# Reading a nanobody interface on holo-[acyl-carrier-protein] synthase

Target, holo-[acyl-carrier-protein] synthase from Ramlibacter: MTFDISKLTDPLAGISPAEARRLVRLGLDLVHIPRIQESLERHGAAFERKLFSAAEIAYANASPAHRAARFAARFAAKEAVIKAVGLAEHGVSWREIEVVRDENGHCRLRLEGRTLALARERGTSELLLSLTHDGDYAAAVVAALSDKLGGSG

Starting nanobody: QVQLVESGGGLVQAGGSLRLSCAASGFPSIRLVAWWYRQAPGKEREWVAAINPATGKTWYADSVKGRFTISRDNAKNTVYLQMNSLKPEDTAVYYCNVLVLGPDGEIEDYWGQGTQVTVSA

Predicted starting complex, target first:
Amino acid sequence: MTFDISKLTDPLAGISPAEARRLVRLGLDLVHIPRIQESLERHGAAFERKLFSAAEIAYANASPAHRAARFAARFAAKEAVIKAVGLAEHGVSWREIEVVRDENGHCRLRLEGRTLALARERGTSELLLSLTHDGDYAAAVVAALSDKLGGSG
Amino acid sequence: QVQLVESGGGLVQAGGSLRLSCAASGFPSIRLVAWWYRQAPGKEREWVAAINPATGKTWYADSVKGRFTISRDNAKNTVYLQMNSLKPEDTAVYYCNVLVLGPDGEIEDYWGQGTQVTVSA
Repeated sequence: MTFDISKLTDPLAGISPAEARRLVRLGLDLVHIPRIQESLERHGAAFERKLFSAAEIAYANASPAHRAARFAARFAAKEAVIKAVGLAEHGVSWREIEVVRDENGHCRLRLEGRTLALARERGTSELLLSLTHDGDYAAAVVAALSDKLGGSG
Repeated sequence: QVQLVESGGGLVQAGGSLRLSCAASGFPSIRLVAWWYRQAPGKEREWVAAINPATGKTWYADSVKGRFTISRDNAKNTVYLQMNSLKPEDTAVYYCNVLVLGPDGEIEDYWGQGTQVTVSA
């Protein structure tokens, strides 16, 4: 299976030159959907509650045929945030990283609590999200943007 | 190793045209945004045009809008600047600048060495 990495640049598809200078880091994660399905079968509701918000669980459970893919996409998004912000060594609660769908089905990120505080401490003022699913894989790209302009003056 | 090489600069009379090229080699798979900057003697470097190589979307500084066109050829990893209706105030060293996704997720910033454009009255 070949994953098309160009799909992971969607968060940047309209970004202005000034916004591009605000980019600090991209976080990328690729998740094997059957592996998530195995974890869901083995750990059940405890796995769901540990990692996902009530809204994320409700969305995933609303479609039995897409449940594993929906969880896998949310899992990938949370990992990508951790990478983009640099939170791997801080033991943050994954429920504090939420994928939110708007009325048009577009996905964005919401951070809460200690995770939000750590992101602000690291100068992250905005996160852009791209999610995709292709075959047995779900993938996420998160772009971390700062308030300060990057590049040389 | 990532390298950017500009070419196409030179001496031209006012009203004339030049086409600059920025050839990229050694790049990772994703170029995020490419710019042309210029720097006139005694002045700060300023951007004049930008392109997202993946989508082809472009942006221009007000001073060059309508006269300059940025484009790309992804098969050749090359970005171009077509400069028409050149004015003496366009005289500068023109630099190619590219933001790239690095192997660890860091955003990497690369510059070429520049090419001189001189517009005579």

The site runs from a helical region of the target, including L12, A13, P17, A20 and R21, into a strand spanning L23 to L26. The nanobody's CDR1 and CDR2 mainly face the helical region, while CDR3 reaches along the strand. Residues are numbered sequentially along each chain, without an antibody numbering scheme.

Every structure here is modeled and every binding outcome is a prediction, with nothing measured. All substitutions are in the nanobody, and each variant is compared with the template, the best design so far.

## 1. A54G

How is A54G expected to bind relative to the template?

Prediction: Likely comparably. A54 in CDR2 has no steady contact with the target, so its methyl group may matter little. The variant cannot be placed with confidence, and the starting design remains the template.

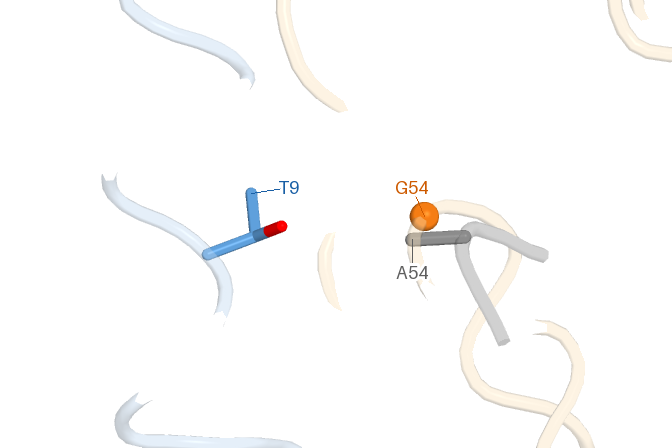
A54G near target T9, with the old side chain gray, the new one orange and target residues blue. Dashes in these pictures mark polar contacts in a single prediction; only those that persist from model to model count as bonds in the text.

## 2. W35D/W59Q/G105I/I107L

Would W35D/W59Q/G105I/I107L hold the target more firmly?

Prediction: No, less firmly. In the template, W35 of CDR1 and W59 of CDR2 both rest against target P17, while G105 and I107 of CDR3 meet the strand. Replacing two aromatic rings with smaller polar groups plausibly costs packing, but with no reliable pose, no single substitution can be blamed.

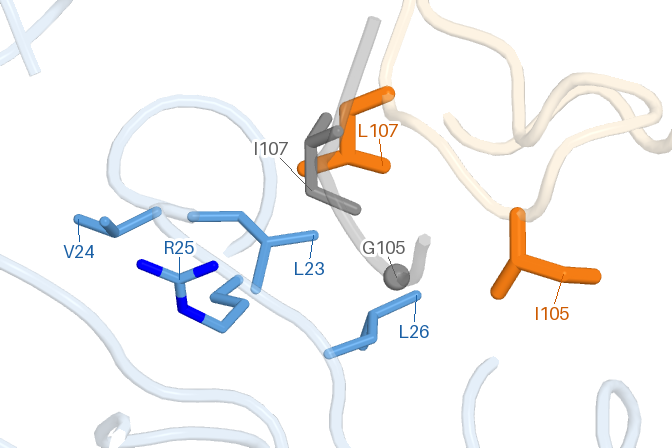
I107L and G105I beside target L23, V24, R25 and L26.

## 3. T55D/E106G

Does T55D/E106G undermine what the template does well?

Prediction: Yes, it undermines binding. T55 in CDR2 touches target A13, and E106 in CDR3 both lies against target R25 and forms a salt bridge with it. Glycine offers neither interaction, and aspartate brings charge near a nonpolar side chain. Either could hurt, and the variant's placement is uncertain.

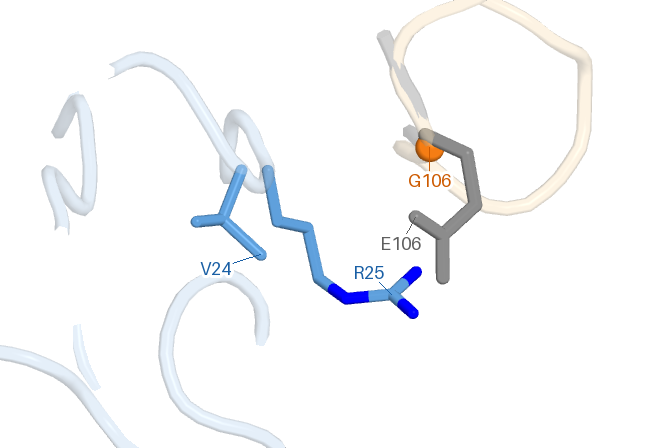
E106G beside target V24 and R25.

## 4. E106F

What binding outcome is expected from E106F?

Prediction: Probably improved binding. F106 gives up the salt bridge but still packs against target R25. Arginine's aliphatic stem and flat guanidinium group can both suit an aromatic ring, so broad packing may be worth more here than charge pairing. This variant becomes the template.

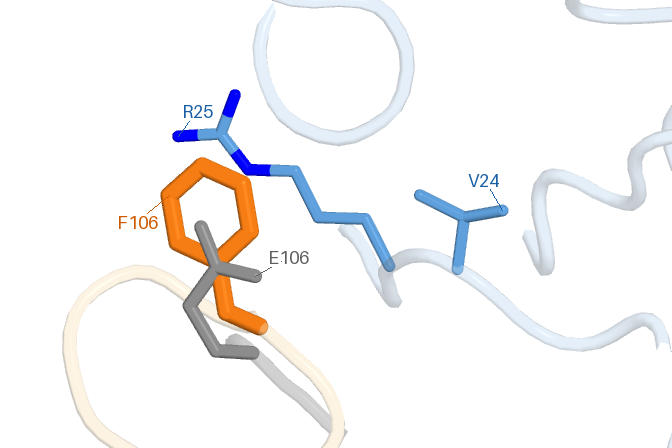
E106F beside target V24 and R25.

## 5. I30V/L32F/K57R/W59F

Is I30V/L32F/K57R/W59F neutral for binding?

Prediction: No, it is strongly detrimental. In the template, L32 of CDR1 nestles against target L12 and L26, and W59 covers P17. I30 only grazes target I5, as K57 does A13 and G14. Crowding at 32 or a smaller ring at 59 could be responsible, but the model finds no convincing pose to distinguish them.

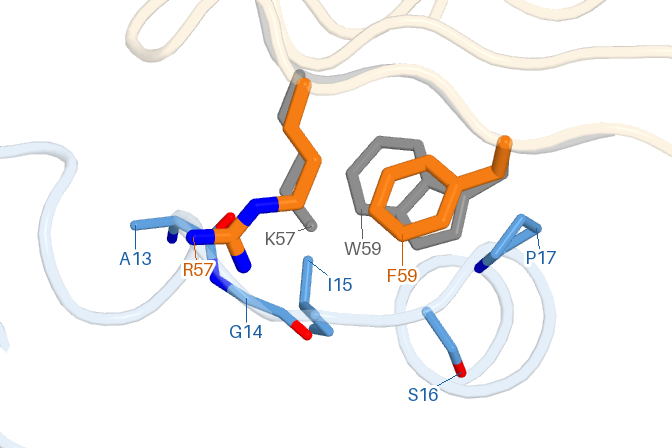
W59F and K57R, laid onto the earlier design's pose, near target A13 through P17.

## 6. G105L

Does G105L make a stronger or weaker binder?

Prediction: Weaker. L105 keeps glycine's backbone hydrogen bond with target L26 and adds packing against L26 and L28. Elsewhere, nanobody V33 gains contact with target A20 and D109 with G151, while framework W47 loses P17. The added contacts do not explain the decline; perhaps the loop needs a backbone shape that glycine adopts more easily.

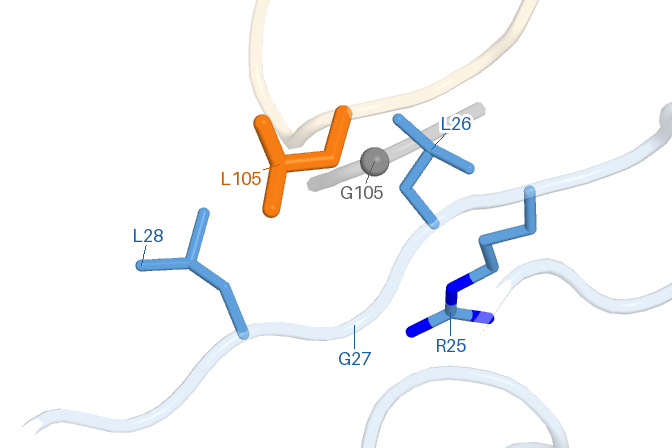
G105L beside target R25, L26, G27 and L28.

## 7. D104H/I107L

How is D104H/I107L expected to bind relative to the template?

Prediction: Likely much worse. The backbone of D104 in CDR3 hydrogen-bonds to target R25, while I107 packs against L23 and V24 and pairs with the V24 backbone. Leucine lacks the beta-branching that favors strand geometry, and histidine removes a negative charge near arginine. Both explanations are tentative without a dependable pose.

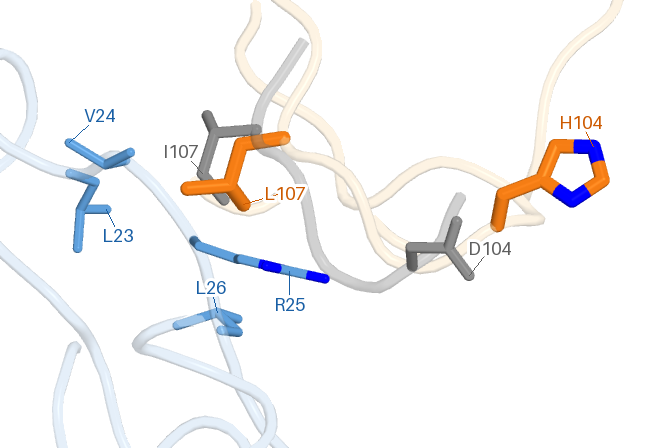
I107L and D104H, laid onto the earlier design's pose, beside target L23 through L26.

## 8. N52F/A54G

Would N52F/A54G hold the target more firmly?

Prediction: Yes, much more firmly. N52 in CDR2 only brushes target L12 and A13, whereas F52 packs against S16 and P17. G54 loses alanine's faint contact with target T9, and W47 leaves P17. Since A54G alone was about neutral on the starting design, the ring is the likelier source of the gain, perhaps by covering surface that asparagine left open. Both substitutions enter the template.

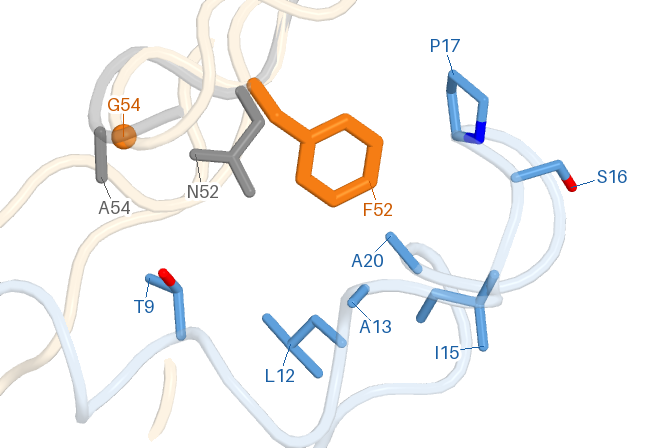
N52F and A54G near target T9, L12, A13, I15, S16, P17 and A20.

## 9. I30A/L32H/F106R/D109E

Does I30A/L32H/F106R/D109E undermine what the template does well?

Prediction: Yes, it severely undermines binding. In the template, I30 contacts target I5, L32 skims T9 and L26, F106 lies on R25, and D109 forms a salt bridge with R21. The substitutions reduce nonpolar surface, put a positive charge beside R25 and lengthen the acid facing R21. No trustworthy pose emerges, and their effects cannot be separated.

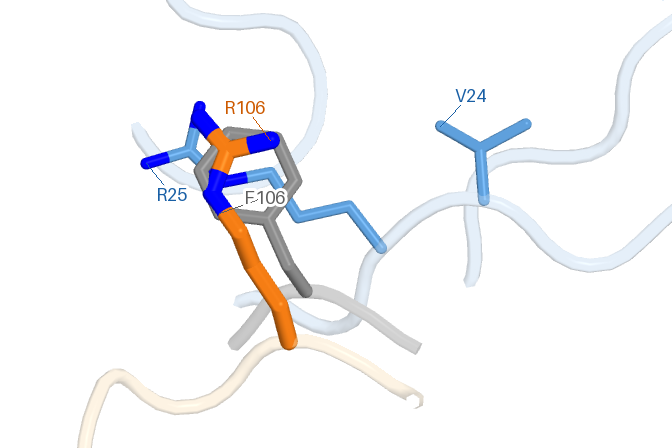
F106R, laid onto the earlier design's pose, beside target V24 and R25.

## 10. G105D/I107V

What binding outcome is expected from G105D/I107V?

Prediction: Probably greatly diminished binding. G105 and I107 form backbone hydrogen bonds with target L26 and V24, respectively, and the variant cannot be confidently positioned. Given the result for G105L, losing glycine is a reasonable suspect, though this pair does not isolate it.

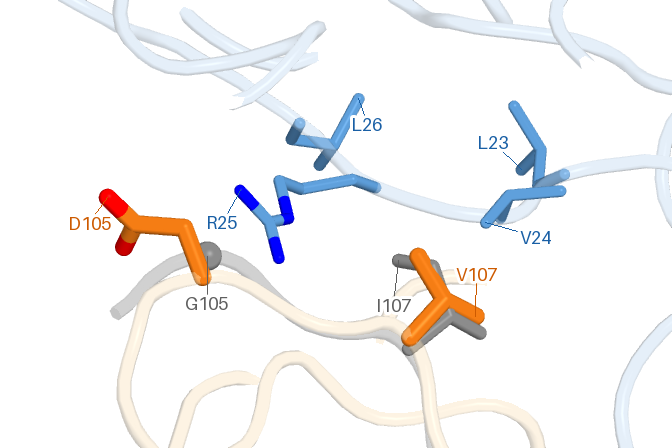
I107V and G105D beside target L23 through L26.

## 11. K57R/I107V

Is K57R/I107V neutral for binding?

Prediction: Yes, about neutral. V107 preserves isoleucine's packing against target L23, V24 and R25 and its backbone bond with V24. R57 in CDR2 reaches the backbone of target A13, where lysine had no steady contact. V33 also gains target A20 and F52 gains I15, without clear benefit, so the template stays. Valine's apparent fit points further toward G105D as the problem in variant 10.

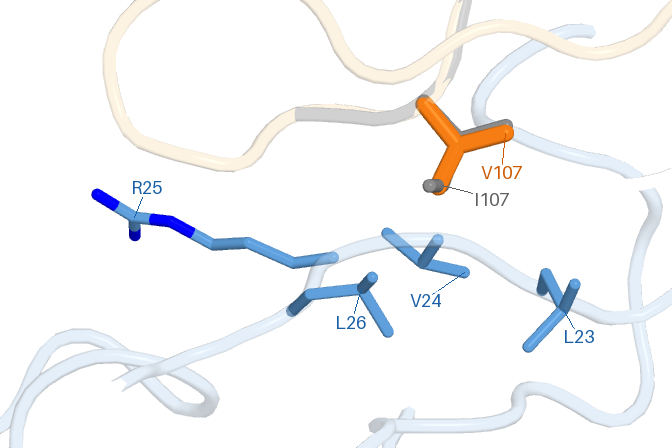
I107V beside target L23 through L26.

## 12. F52H/W59L

Does F52H/W59L make a stronger or weaker binder?

Prediction: Much weaker. F52 and W59 both cover target P17, and F52 also meets S16. Proline packs well against aromatic faces, which a more polar histidine and a nonaromatic leucine may replace poorly. The binding arrangement is unresolved, so this remains an inference about the pair.

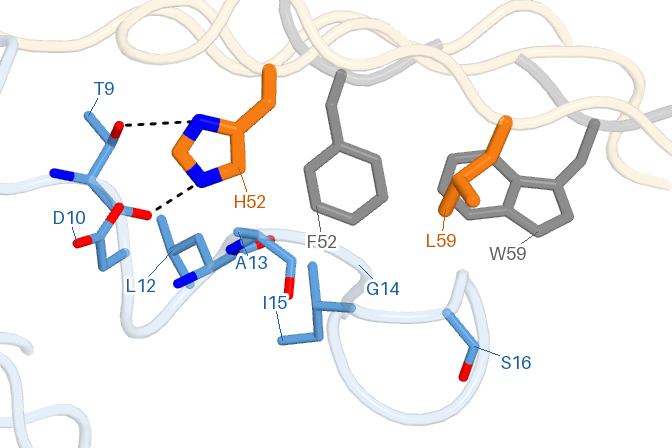
F52H and W59L near target T9, D10 and L12 through S16.

## 13. R31L/T55N/I107V/E108N

How is R31L/T55N/I107V/E108N expected to bind relative to the template?

Prediction: Likely better. Positions 31 in CDR1 and 108 in CDR3 make no steady target contact before or after. N55 lightly touches target T9 and A13, which T55 does not in this template, and V107 retains the strand contacts. F52 gains target I15 and L99 gains A20. Subtle repacking may help, but the contacts single out no cause. All four substitutions enter the template.

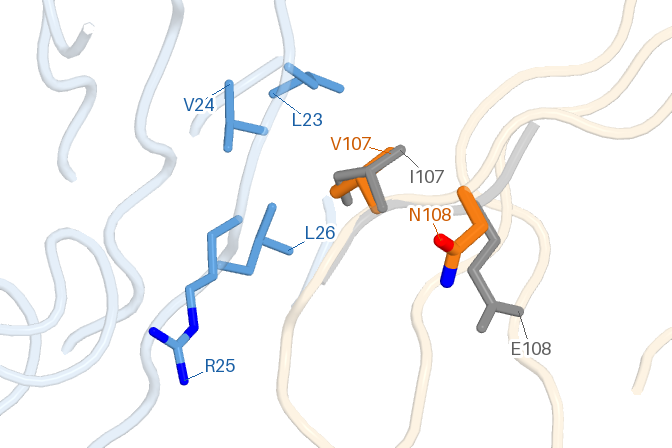
I107V and E108N beside target L23 through L26.

## 14. W35F/A50I/G54Q/W59V

Would W35F/A50I/G54Q/W59V hold the target more firmly?

Prediction: No, far less firmly. W35, A50 and W59 surround target P17, with W35 also against R21, while G54 lies just within reach of S6 and T9. Shrinking both tryptophans and enlarging A50 may spoil the fit around the proline, although there is no credible pose to confirm it.

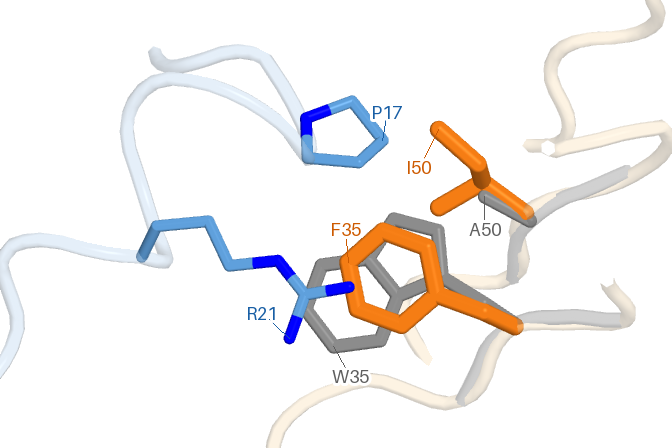
W35F and A50I, laid onto the earlier design's pose, beside target P17 and R21.

## 15. F52S/D104E

Does F52S/D104E undermine what the template does well?

Prediction: Yes, it severely undermines binding. F52 spans target L12, I15, S16, P17 and A20, whereas S52 makes no steady contact. E104 keeps its backbone hydrogen bond to target R25, so the missing ring is the likelier cause. New contacts from V33 and W35 to target A20, and from P53 to L12, apparently cannot compensate.

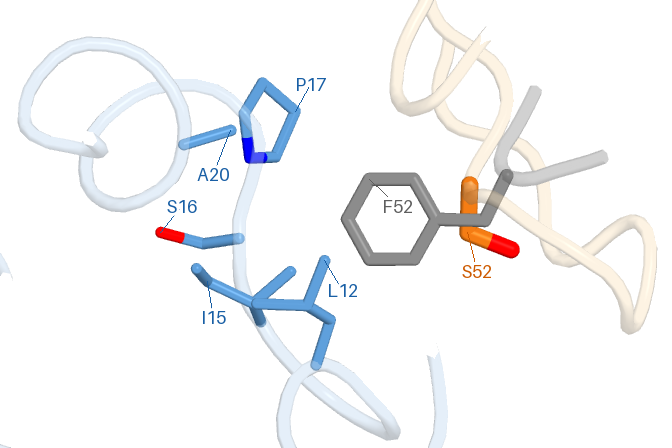
F52S beside target L12, I15, S16, P17 and A20.

## The resulting design

The best design overall is variant 13, which carries R31L/N52F/A54G/T55N/E106F/I107V/E108N relative to the start. It is predicted to bind far better than the starting nanobody, and its interface is modeled with confidence.

Final sequence: QVQLVESGGGLVQAGGSLRLSCAASGFPSILLVAWWYRQAPGKEREWVAAIFPGNGKTWYADSVKGRFTISRDNAKNTVYLQMNSLKPEDTAVYYCNVLVLGPDGFVNDYWGQGTQVTVSA

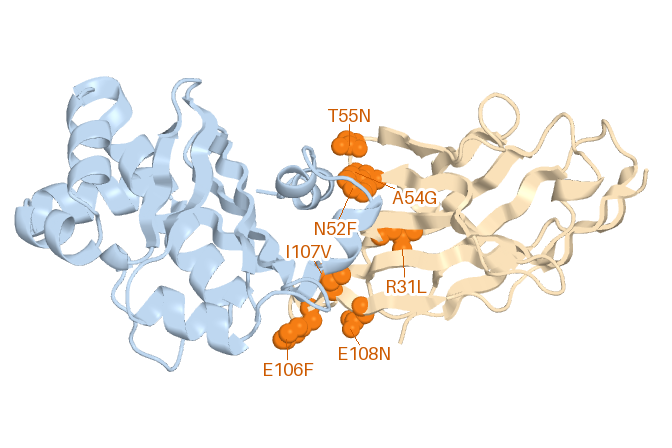
The final complex, with the target pale blue, the nanobody pale orange and side chains that differ from the start shown as orange spheres.

## What this target wants

Around target P17, the predictions favor aromatic cover: phenylalanine at nanobody position 52, alongside W35, W59 and the small A50. Variants that replace these residues all fare worse, though always with several substitutions at once.

Along the target strand, they favor backbone pairing, with glycine at 105 and a beta-branched valine or isoleucine at 107. Against target R25, phenylalanine at 106 is preferred to glutamate.

Target R21 keeps polar partners in the final model: hydrogen bonds from framework Y37 and from N97, and a salt bridge from D109. Nonpolar I30, L32, L99 and L101 cover target I5, A20 and L26. None of these nanobody positions is tested alone.

The predictions argue against replacing G105, putting small or polar residues at 52, or shrinking the tryptophans. They also caution against assuming that an extra contact or a salt bridge means tighter binding.